Client: The site I want to cover has a proline in one of its strands, and in the modelled complex four phenylalanines of the starting nanobody crowd around it. What are we looking at?

The target, a DUF3617 domain-containing protein from Sphingomonadales: MRSLLLRAALGLGIGLAATAAASPETARDLSALSALDSGRWQIRDLDSGASQTLCVGDRRVLMQIRHGAAQCEWTVIRNEARQSTITYSCPNGSGRTAMRLETPRLAQIDSQGVLNGIPYGMRAEARRTGACR

The starting nanobody: QVQLQESGGGLVQAGGSLRLSCAASGSILDIHFMGWYRQAPGKEREFVAGIFIGHGDYYADSVKGRFTISRDNDTVYLQMNSLKPEDTAVYYCAAFRFTTSTTHRAKAYWGQGTQVTVSS

Backbone model:
């Protein structure tokens, strides 16, 4: 059956928490991800043209779209003003997402991984289209 | 068409090591992912490890830290260390090609399998 229906992303302290590389980072700490507006987002797969809609309050959902709301452990690979890249490990698979911020309402997403033993790849445009209702 | 040839299976004592190889041939230019799956008697085939061509590698939780996947051109290797009796299975190489007509479906090609037996 279609196993593809989905659930359609500083402050460190003191002193140098300069060893902050040892501290876990969250979606709130990823600069490009934190710059995105909340709301209703359309995710369009650039290879197939297929679209899905997500209501985004927690931007972290954009970084693990194929895994939905699963509880995943993240490792931050890149954290730049317009680029966030993570890997994630979830109960039924793992993956990597690179997100490039174009505007607060427009981002490009490149994800790959394995879900329930099946590899996936997705290049998508994410665009905020309005408020969640 | 894609042909996959596995080798390297065998019998080994618990704690030992084996290295599996999978050579791919045929129409392989657009293969996106190659990996290893295993099936123990009476169980469903399960993912072990896989590698995206030009990108990262992925592991099932049960083998992380013990197994390492690598690639040299059209051959994929699985280094299996610290083997346990629970690793006993037929190991299959698989190659996946993503199609543009179904966004999240992959066409899979399978090898014939190689037996790995880990005695306690």
């Amino acid at each position: 059956m279609r196993s593809l229906l989905l659930r359609a992303a500083l402050g460190l302290g003191i002193g140098l928490a300069a060893t902050a590389a040892a501290s876990p980072e969250t979606a709130r700490d990823l600069s490009a991800l934190s710059a995105l507006d909340s709301g209703r987002w359309q995710i369009r797969d650039l290879d197939s043209g297929a679209s899905q809609t997500l209501c985004v309050g927690d931007r972290r959902v954009l970084m693990q779209i194929r895994h939905g709301a699963a509880q995943c452990e993240w490792t931050v690979i890149r954290n730049e003003a317009r680029q966030s890249t993570i890997t994630y490990s979830c109960p039924n698979g793992s993956g990597r997402t690179a997100m490039r911020l174009e505007t607060p309402r427009l981002a490009q997403i490149d994800s790959q991984g394995v879900l329930n033993g099946i590899p996936y790849g997705m290049r998508a445009e994410a665009r905020r289209t309005g408020a969640c209702r | 068409q894609v042909q996959l040839q596995e080798s390297g299976g065998g019998l080994v004592q618990a704690g030992g090591s084996l290295r599996l190889s999978c050579a791919a041939s045929g129409s392989i230019l657009d293969i996106h992912f190659m990996g290893w799956y295993r099936q123990a008697p009476g169980k469903e085939r399960e993912f072990v490890a896989g590698i995206f061509i030009g990108h990262g590698d992925y592991y099932a939780d049960s083998v992380k830290g013990r197994f390492t996947i690598s690639r040299d051109n059209d051959t994929v290797y699985l280094q299996m260390n610290s083997l346990k009796p629970e690793d006993t299975a037929v190991y299959y190489c698989a190659a996946f090609r993503f199609t543009t007509s179904t966004t999240h479906r992959a066409k899979a090609y399978w090898g014939q399998g190689t037996q790995v037996t880990v005695s306690s």

Consultant: The proline is the target's Pro119, and the binder's Phe33, Phe52, Phe96 and Phe98 all pack against it. Phe33 is in CDR1, Phe52 in CDR2, the other two in CDR3. Beside them, Tyr58 in CDR2 lies along target strands at Ser94, Gly95, Gln112, Gly113 and Val114, and hydrogen-bonds to Gln112. Numbers simply count along each chain. Every structure and outcome here is a structural model's prediction, plausible but untested in the laboratory.

Client: Start with one change in CDR2, Asp57 to Thr. How does it fare?

Consultant: It brings a predicted gain, so Thr57 joins the reference. The contacts don't really explain why: neither Asp57 nor Thr57 has a steady partner on the target. Elsewhere, the binder's Tyr37 now packs on Gly117, while His55 loses its packing on Gln112 and Thr103 loses Asp45.

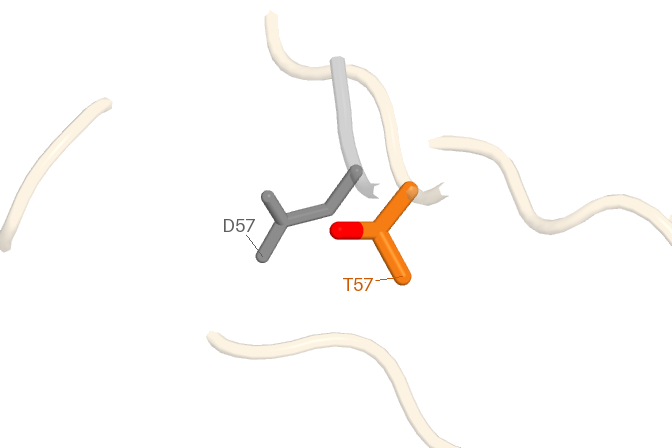
Asp57 to Thr, with the old side chain in gray and the new one in orange; target residues would be blue, but none is close enough to be drawn. Only one of the repeated predictions is pictured each time, with dashes for its possible hydrogen bonds; the text follows the consensus of the predictions, so the two can differ.

Client: The following round makes three changes in CDR2: Phe52 to His, His55 to Gly and Tyr58 to Phe.

Consultant: The model expects a large loss, and the reference stays as it was. There, Phe52 packs on Gln112, Gly113, Pro119 and Tyr120, His55 hydrogen-bonds to Arg96, and Tyr58 both packs and hydrogen-bonds at Gln112. With the trio in place, the model can't settle on a reliable way to dock the binder, so there are no new contacts to read. Histidine is smaller and more polar than phenylalanine, which may suit the proline less well, but the three changes can't be separated.

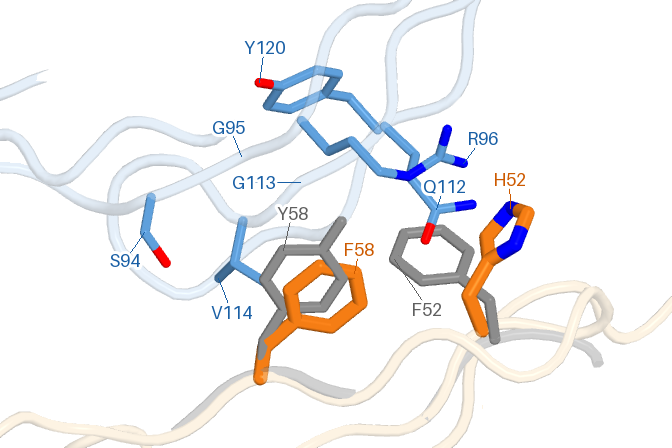
Phe52 to His and Tyr58 to Phe, laid onto the earlier design's pose, near target residues Gln112, Gly113, Val114 and Tyr120.

Client: What about Tyr58 to Arg together with two CDR3 changes, Phe96 to Ser and Thr102 to Arg?

Consultant: Another large predicted loss; none of the three is kept. The binder docks differently. Arg58 leaves the Gln112 strand and lies loosely near Glu73, Ser89, Cys90 and Pro91. Ser96 gives up packing on Ile118 and Pro119 for a faint touch on Val114. Arg102, whose threonine had packed on Ala50, ends up near the target's Arg123, where like charges would probably repel. Which change moves the binder is unknown.

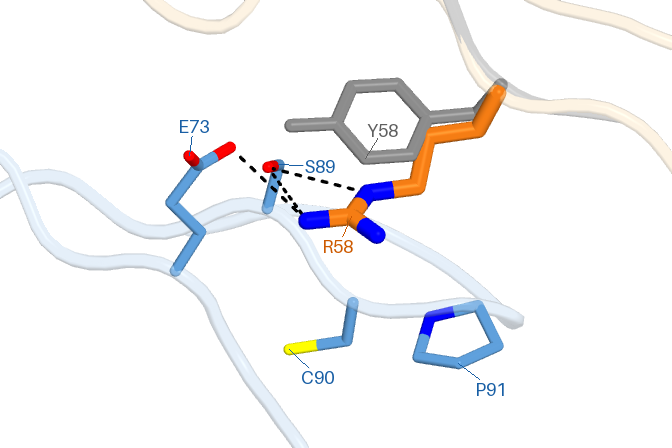
Tyr58 to Arg, with the old binder laid onto the new pose, near target residues Glu73, Ser89, Cys90 and Pro91.

Client: Suppose position 52 stays aromatic: Phe52 to Trp, with Tyr58 to Ala and Thr102 to Asn.

Consultant: The predicted loss is again large, and the reference is unchanged. Trp52 keeps all four of phenylalanine's neighbours. Ala58, however, only grazes Ser94 and Val114, and its hydrogen bonds to Gln112 are gone; Asn102 has no steady partner. Alanine is probably too small to cover the surface Tyr58 covered, though the round doesn't isolate that change.

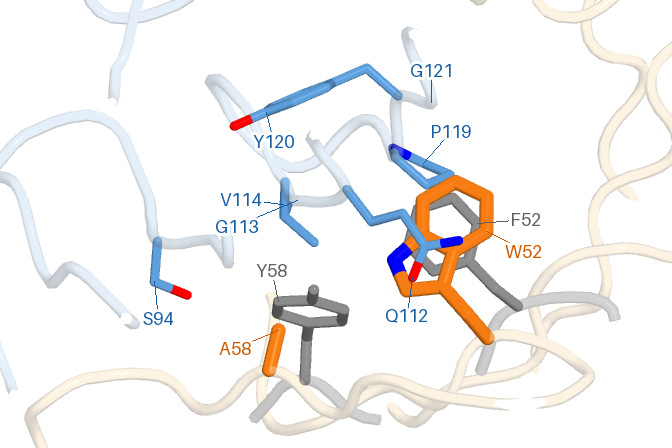
Phe52 to Trp and Tyr58 to Ala, near target residues Ser94, Gln112, Gly113, Val114, Pro119 and Tyr120.

Client: And a greasy residue there instead? Tyr58 to Leu, with Phe96 to Tyr and Arg105 to Gly in CDR3.

Consultant: Practically no predicted difference, so the changes are not carried forward. Leu58 still packs on Ser94, Gly95, Gly113 and Val114 but loses Gln112. Tyr96 keeps Pro119 and drops Ile118, while position 105 has no steady partner either way. In a slightly shifted pose, His55 gains hydrogen bonds to Asp110 and Gln112, as Phe33 loses Val114 and Phe52 loses Tyr120. Leucine's bulk may hold part of the tyrosine's place, with gains and losses roughly cancelling.

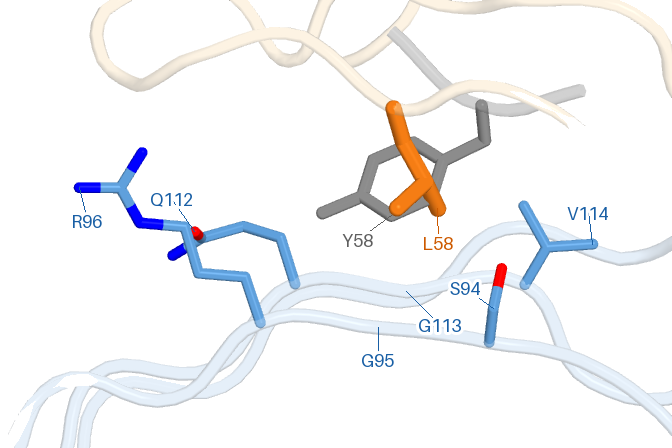
Tyr58 to Leu, near target residues Ser94, Gly95, Arg96, Gln112, Gly113 and Val114.

Client: Now a single change between those CDR2 contacts: Gly56 to Leu.

Consultant: A predicted loss, this time a moderate one, and glycine stays. Leu56 does gain contacts, packing on Arg96 and Gln112 where Gly56 made only a glancing touch. But Tyr58 loses its packing on Gln112 and its hydrogen bond to that side chain, and Phe52 loses Tyr120. The likely reason is size: the leucine seems to take room at Gln112 that the tyrosine was using.

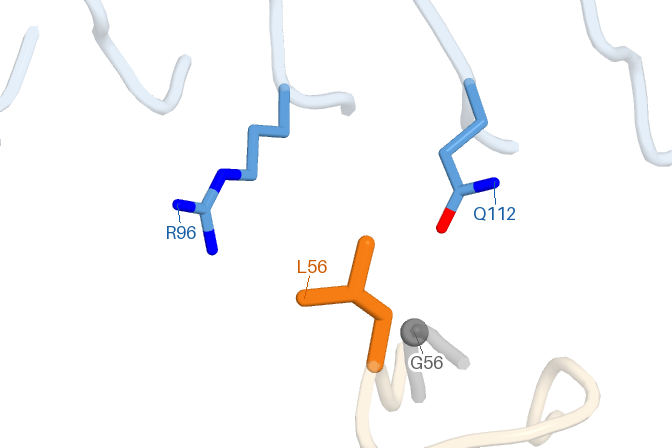
Gly56 to Leu, near target residues Arg96 and Gln112.

Client: Next, Phe52 to Leu, Tyr58 to Phe and Thr102 to Ser together.

Consultant: The model predicts a large loss, and nothing is adopted. Leu52 holds on to Gln112 alone, missing Gly113, Pro119 and Tyr120. Phe58 keeps most of the tyrosine's packing but not its hydrogen bonds or Ser94, and Ser102 loses Ala50. A new hydrogen bond from the binder's Asp61 to Ser89 doesn't make up for this. Leucine lacks phenylalanine's flat ring, which may matter beside a proline and a tyrosine, but the changes came together.

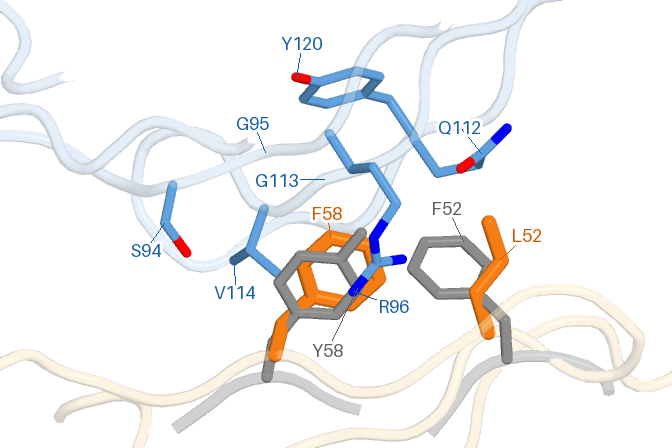
Phe52 to Leu and Tyr58 to Phe, near target residues Ser94, Gly95, Gln112, Gly113, Val114 and Tyr120.

Client: Two changes in separate loops: Gly54 to Asn in CDR2 and Ala106 to Val in CDR3.

Consultant: Here there is a predicted gain, and both enter the reference. Gly54 had no steady partner; Asn54 hydrogen-bonds to Gln112. Ala106 only brushed Ile118, and Val106 packs on it. Each fits its neighbour in a simple way, polar with polar and greasy with greasy, but their shares of the gain can't be told apart.

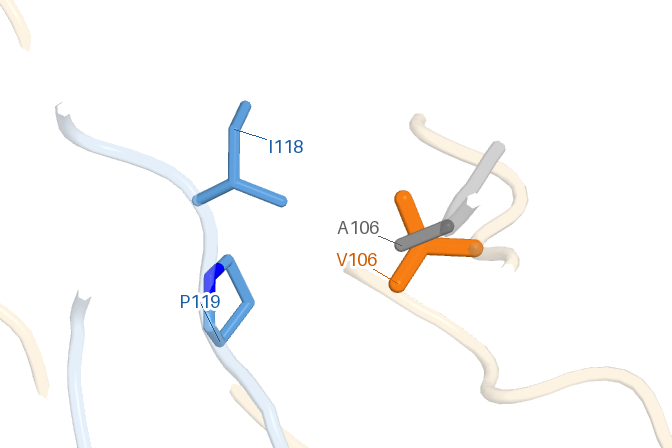
Ala106 to Val, near target residues Ile118 and Pro119.

Client: Back to the proline. Phe33 to Thr, along with Phe98 to Tyr?

Consultant: That is a large predicted loss, so both phenylalanines remain. Thr33 loses Val114 and makes only weak contact with Pro119. Tyr98 swaps its packing on Pro119, Tyr120 and Gly121 for a hydrogen bond to the backbone of Pro119. The pose shifts: Phe47 and Tyr37 leave Gly117, and Phe52 trades Gly113 for Gly121. Less greasy surface against the proline is a plausible cause, with the blame unassigned between the two.

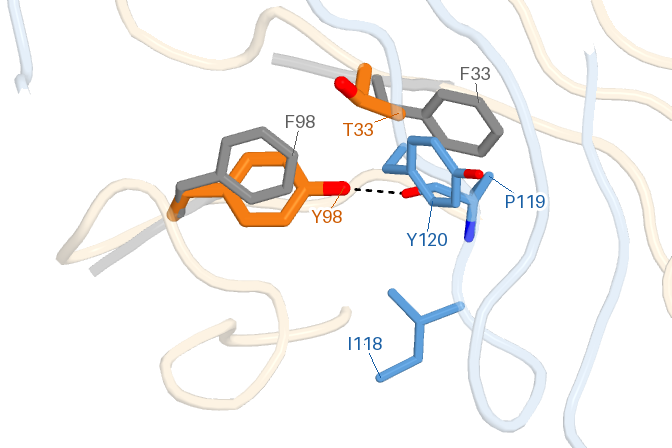
Phe33 to Thr and Phe98 to Tyr, with the old binder laid onto the new pose, near target residues Ile118, Pro119 and Tyr120.

Client: Does Gly56 to Leu behave differently in this newer reference, paired with Val106 to Asn?

Consultant: It is a predicted loss again, of moderate size, and neither change is kept. Leu56 packs on Gln112, and Tyr58 once more loses its packing and side-chain hydrogen bond there. Asn106 loses Ile118, perhaps because a polar side chain suits that greasy neighbour poorly. Leucine had lost on its own earlier, so how much the asparagine adds is unclear.

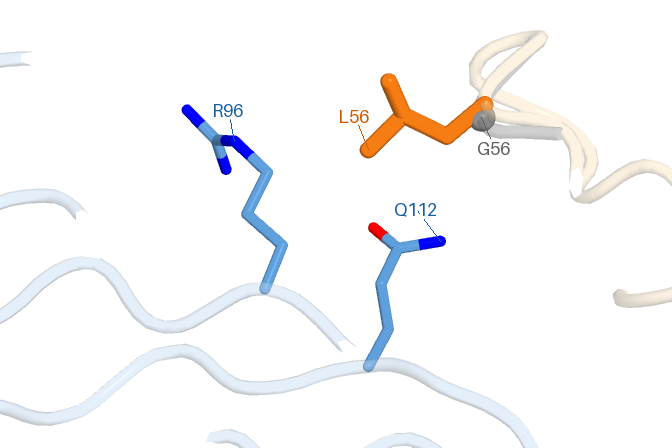
Gly56 to Leu, near target residues Arg96 and Gln112.

Client: Then take Tyr58 to Phe by itself.

Consultant: The prediction is close to a tie, and the tyrosine stays in the reference. Phe58 gives up both hydrogen bonds to Gln112, yet packs on every residue the tyrosine did and adds Arg96. Since this change stands alone, it suggests that the aromatic ring matters more here than the hydroxyl.

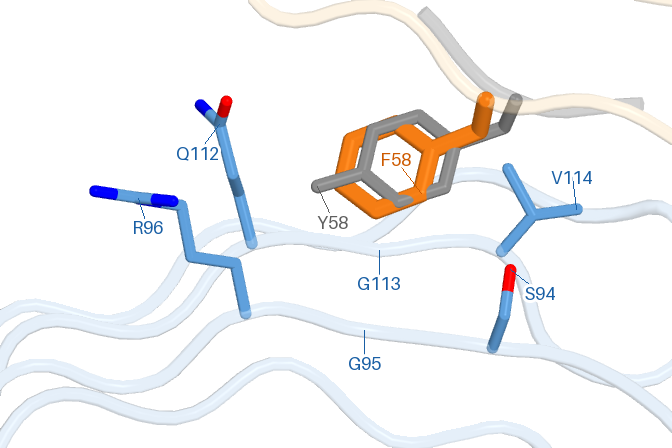
Tyr58 to Phe, near target residues Ser94, Gly95, Arg96, Gln112, Gly113 and Val114.

Client: And Phe96 to Tyr, also alone?

Consultant: Again the model sees no real difference, and phenylalanine is retained. Tyr96 still packs on Pro119 but no longer on Ile118. Both side chains carry an aromatic ring, which is probably why the proline accepts either.

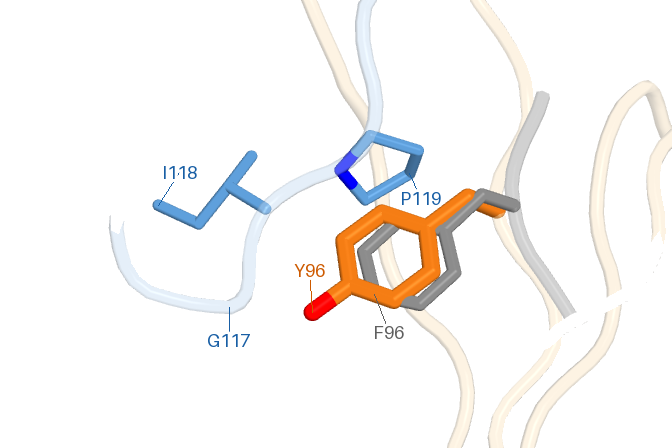
Phe96 to Tyr, near target residues Gly117, Ile118 and Pro119.

Client: What if Gly56 to Leu, Tyr58 to Phe and Phe96 to Tyr are made together?

Consultant: Together they give a predicted gain, and all three are carried forward. Leu56 packs on Arg96 and Gln112, and this time its neighbour Phe58 keeps its own packing on Gln112. Phe58 has no hydroxyl whose hydrogen bond the leucine could disturb, which may be why the two now get along. Arg105 also gains a salt bridge with the target's Asp45, while Val106 loses Ile118. No round tests the leucine and Phe58 without Tyr96, so the pairing remains an inference.

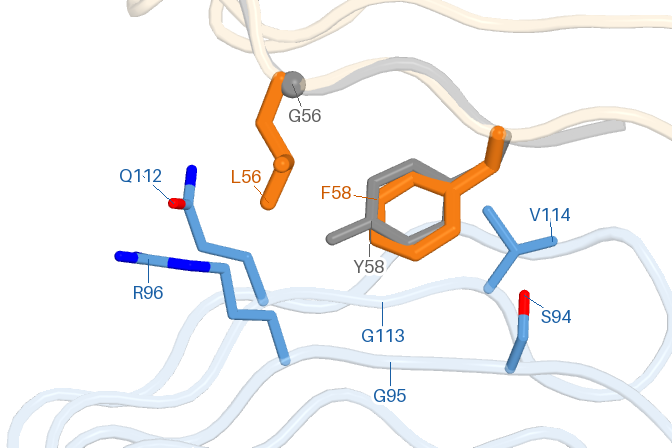
Gly56 to Leu and Tyr58 to Phe, near target residues Ser94, Gly95, Arg96, Gln112, Gly113 and Val114.

Client: From there, Phe33 to Ala, Phe58 back to Tyr, and Ser101 to Asp in CDR3.

Consultant: A large loss is predicted, and the reference holds. Ala33 keeps Pro119 but loses Val114, probably because it is too small to reach both. Tyr58 regains a hydrogen bond to the backbone of Gln112 but loses its packing on that residue. Asp101, like the serine, hardly meets Ser48. Phe52 loses Tyr120, and Arg105 loses its salt bridge. The three effects can't be pulled apart.

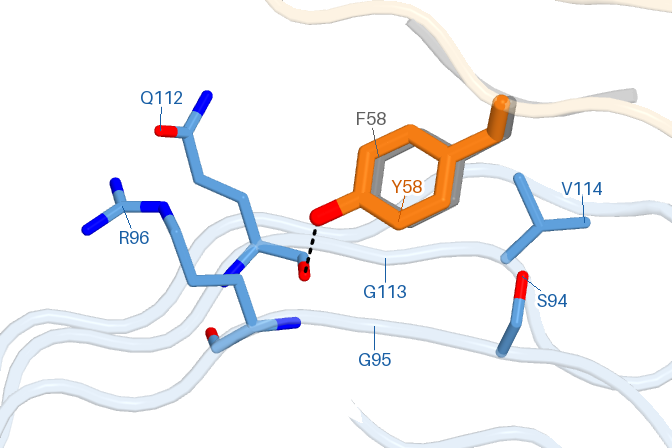
Phe58 to Tyr, near target residues Ser94, Gly95, Arg96, Gln112, Gly113 and Val114.

Client: And larger or more polar aromatics: Phe33 to Trp with Phe52 to Tyr?

Consultant: This pair comes out as a moderate predicted loss, and neither is adopted. Trp33 still packs on Val114 and Pro119. Tyr52 gains hydrogen bonds to the backbone of Gly113 and Tyr120 but loses its packing on Pro119. Perhaps the added polar contacts don't repay the lost greasy one, though the tryptophan could also be at fault.

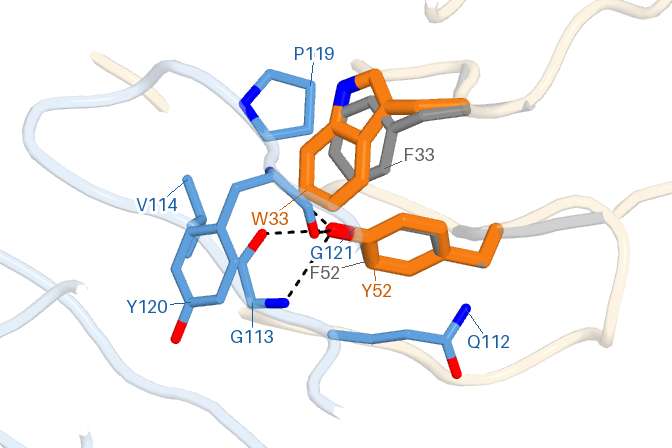
Phe33 to Trp and Phe52 to Tyr, near target residues Gln112, Gly113, Val114, Pro119 and Tyr120.

Client: So which design stands at the end?

Consultant: The one carrying Asn54, Leu56, Thr57, Phe58, Tyr96 and Val106, with a large predicted gain over the start and a confidently modelled interface.

The final nanobody: QVQLQESGGGLVQAGGSLRLSCAASGSILDIHFMGWYRQAPGKEREFVAGIFINHLTFYADSVKGRFTISRDNDTVYLQMNSLKPEDTAVYYCAAYRFTTSTTHRVKAYWGQGTQVTVSS

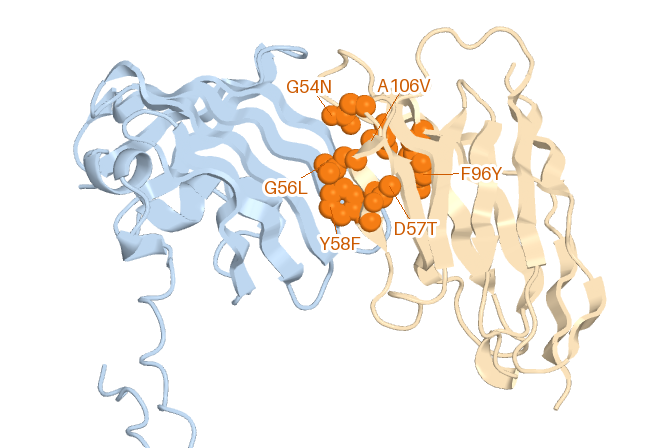
The whole final complex, target in pale blue and binder in pale orange, with the side chains that differ from the start as orange spheres.

Client: What, then, does this target want from a binder?

Consultant: The predictions favor a greasy, aromatic core around Pro119. Phenylalanine is the safest choice at 33, 52 and 98: every replacement tried there sat in a losing round, though always with company. Position 96 takes Phe or Tyr equally well, while Ser appeared only in a losing trio.

At 58, the strand by Gln112 and Val114 favors an aromatic ring. Phe matches Tyr when tested alone, and Leu held level in a trio; Ala and Arg came only with large losses. Choose 56 and 58 together: Leu56 loses beside Tyr58 but belongs to a winning trio with Phe58.

Around this core, Asn54 offers Gln112 a polar partner and Val106 suits Ile118, although they were credited only as a pair, and the valine's contact is absent from the final model. Thr57 is favored over Asp for reasons the contacts don't show. An arginine at 105 can pair with Asp45, a plausible bonus rather than a proven need. Thr102 is best left alone, since Arg, Asn and Ser there all came in losing groups. Above all, avoid trading greasy contact with Pro119 for small or polar side chains.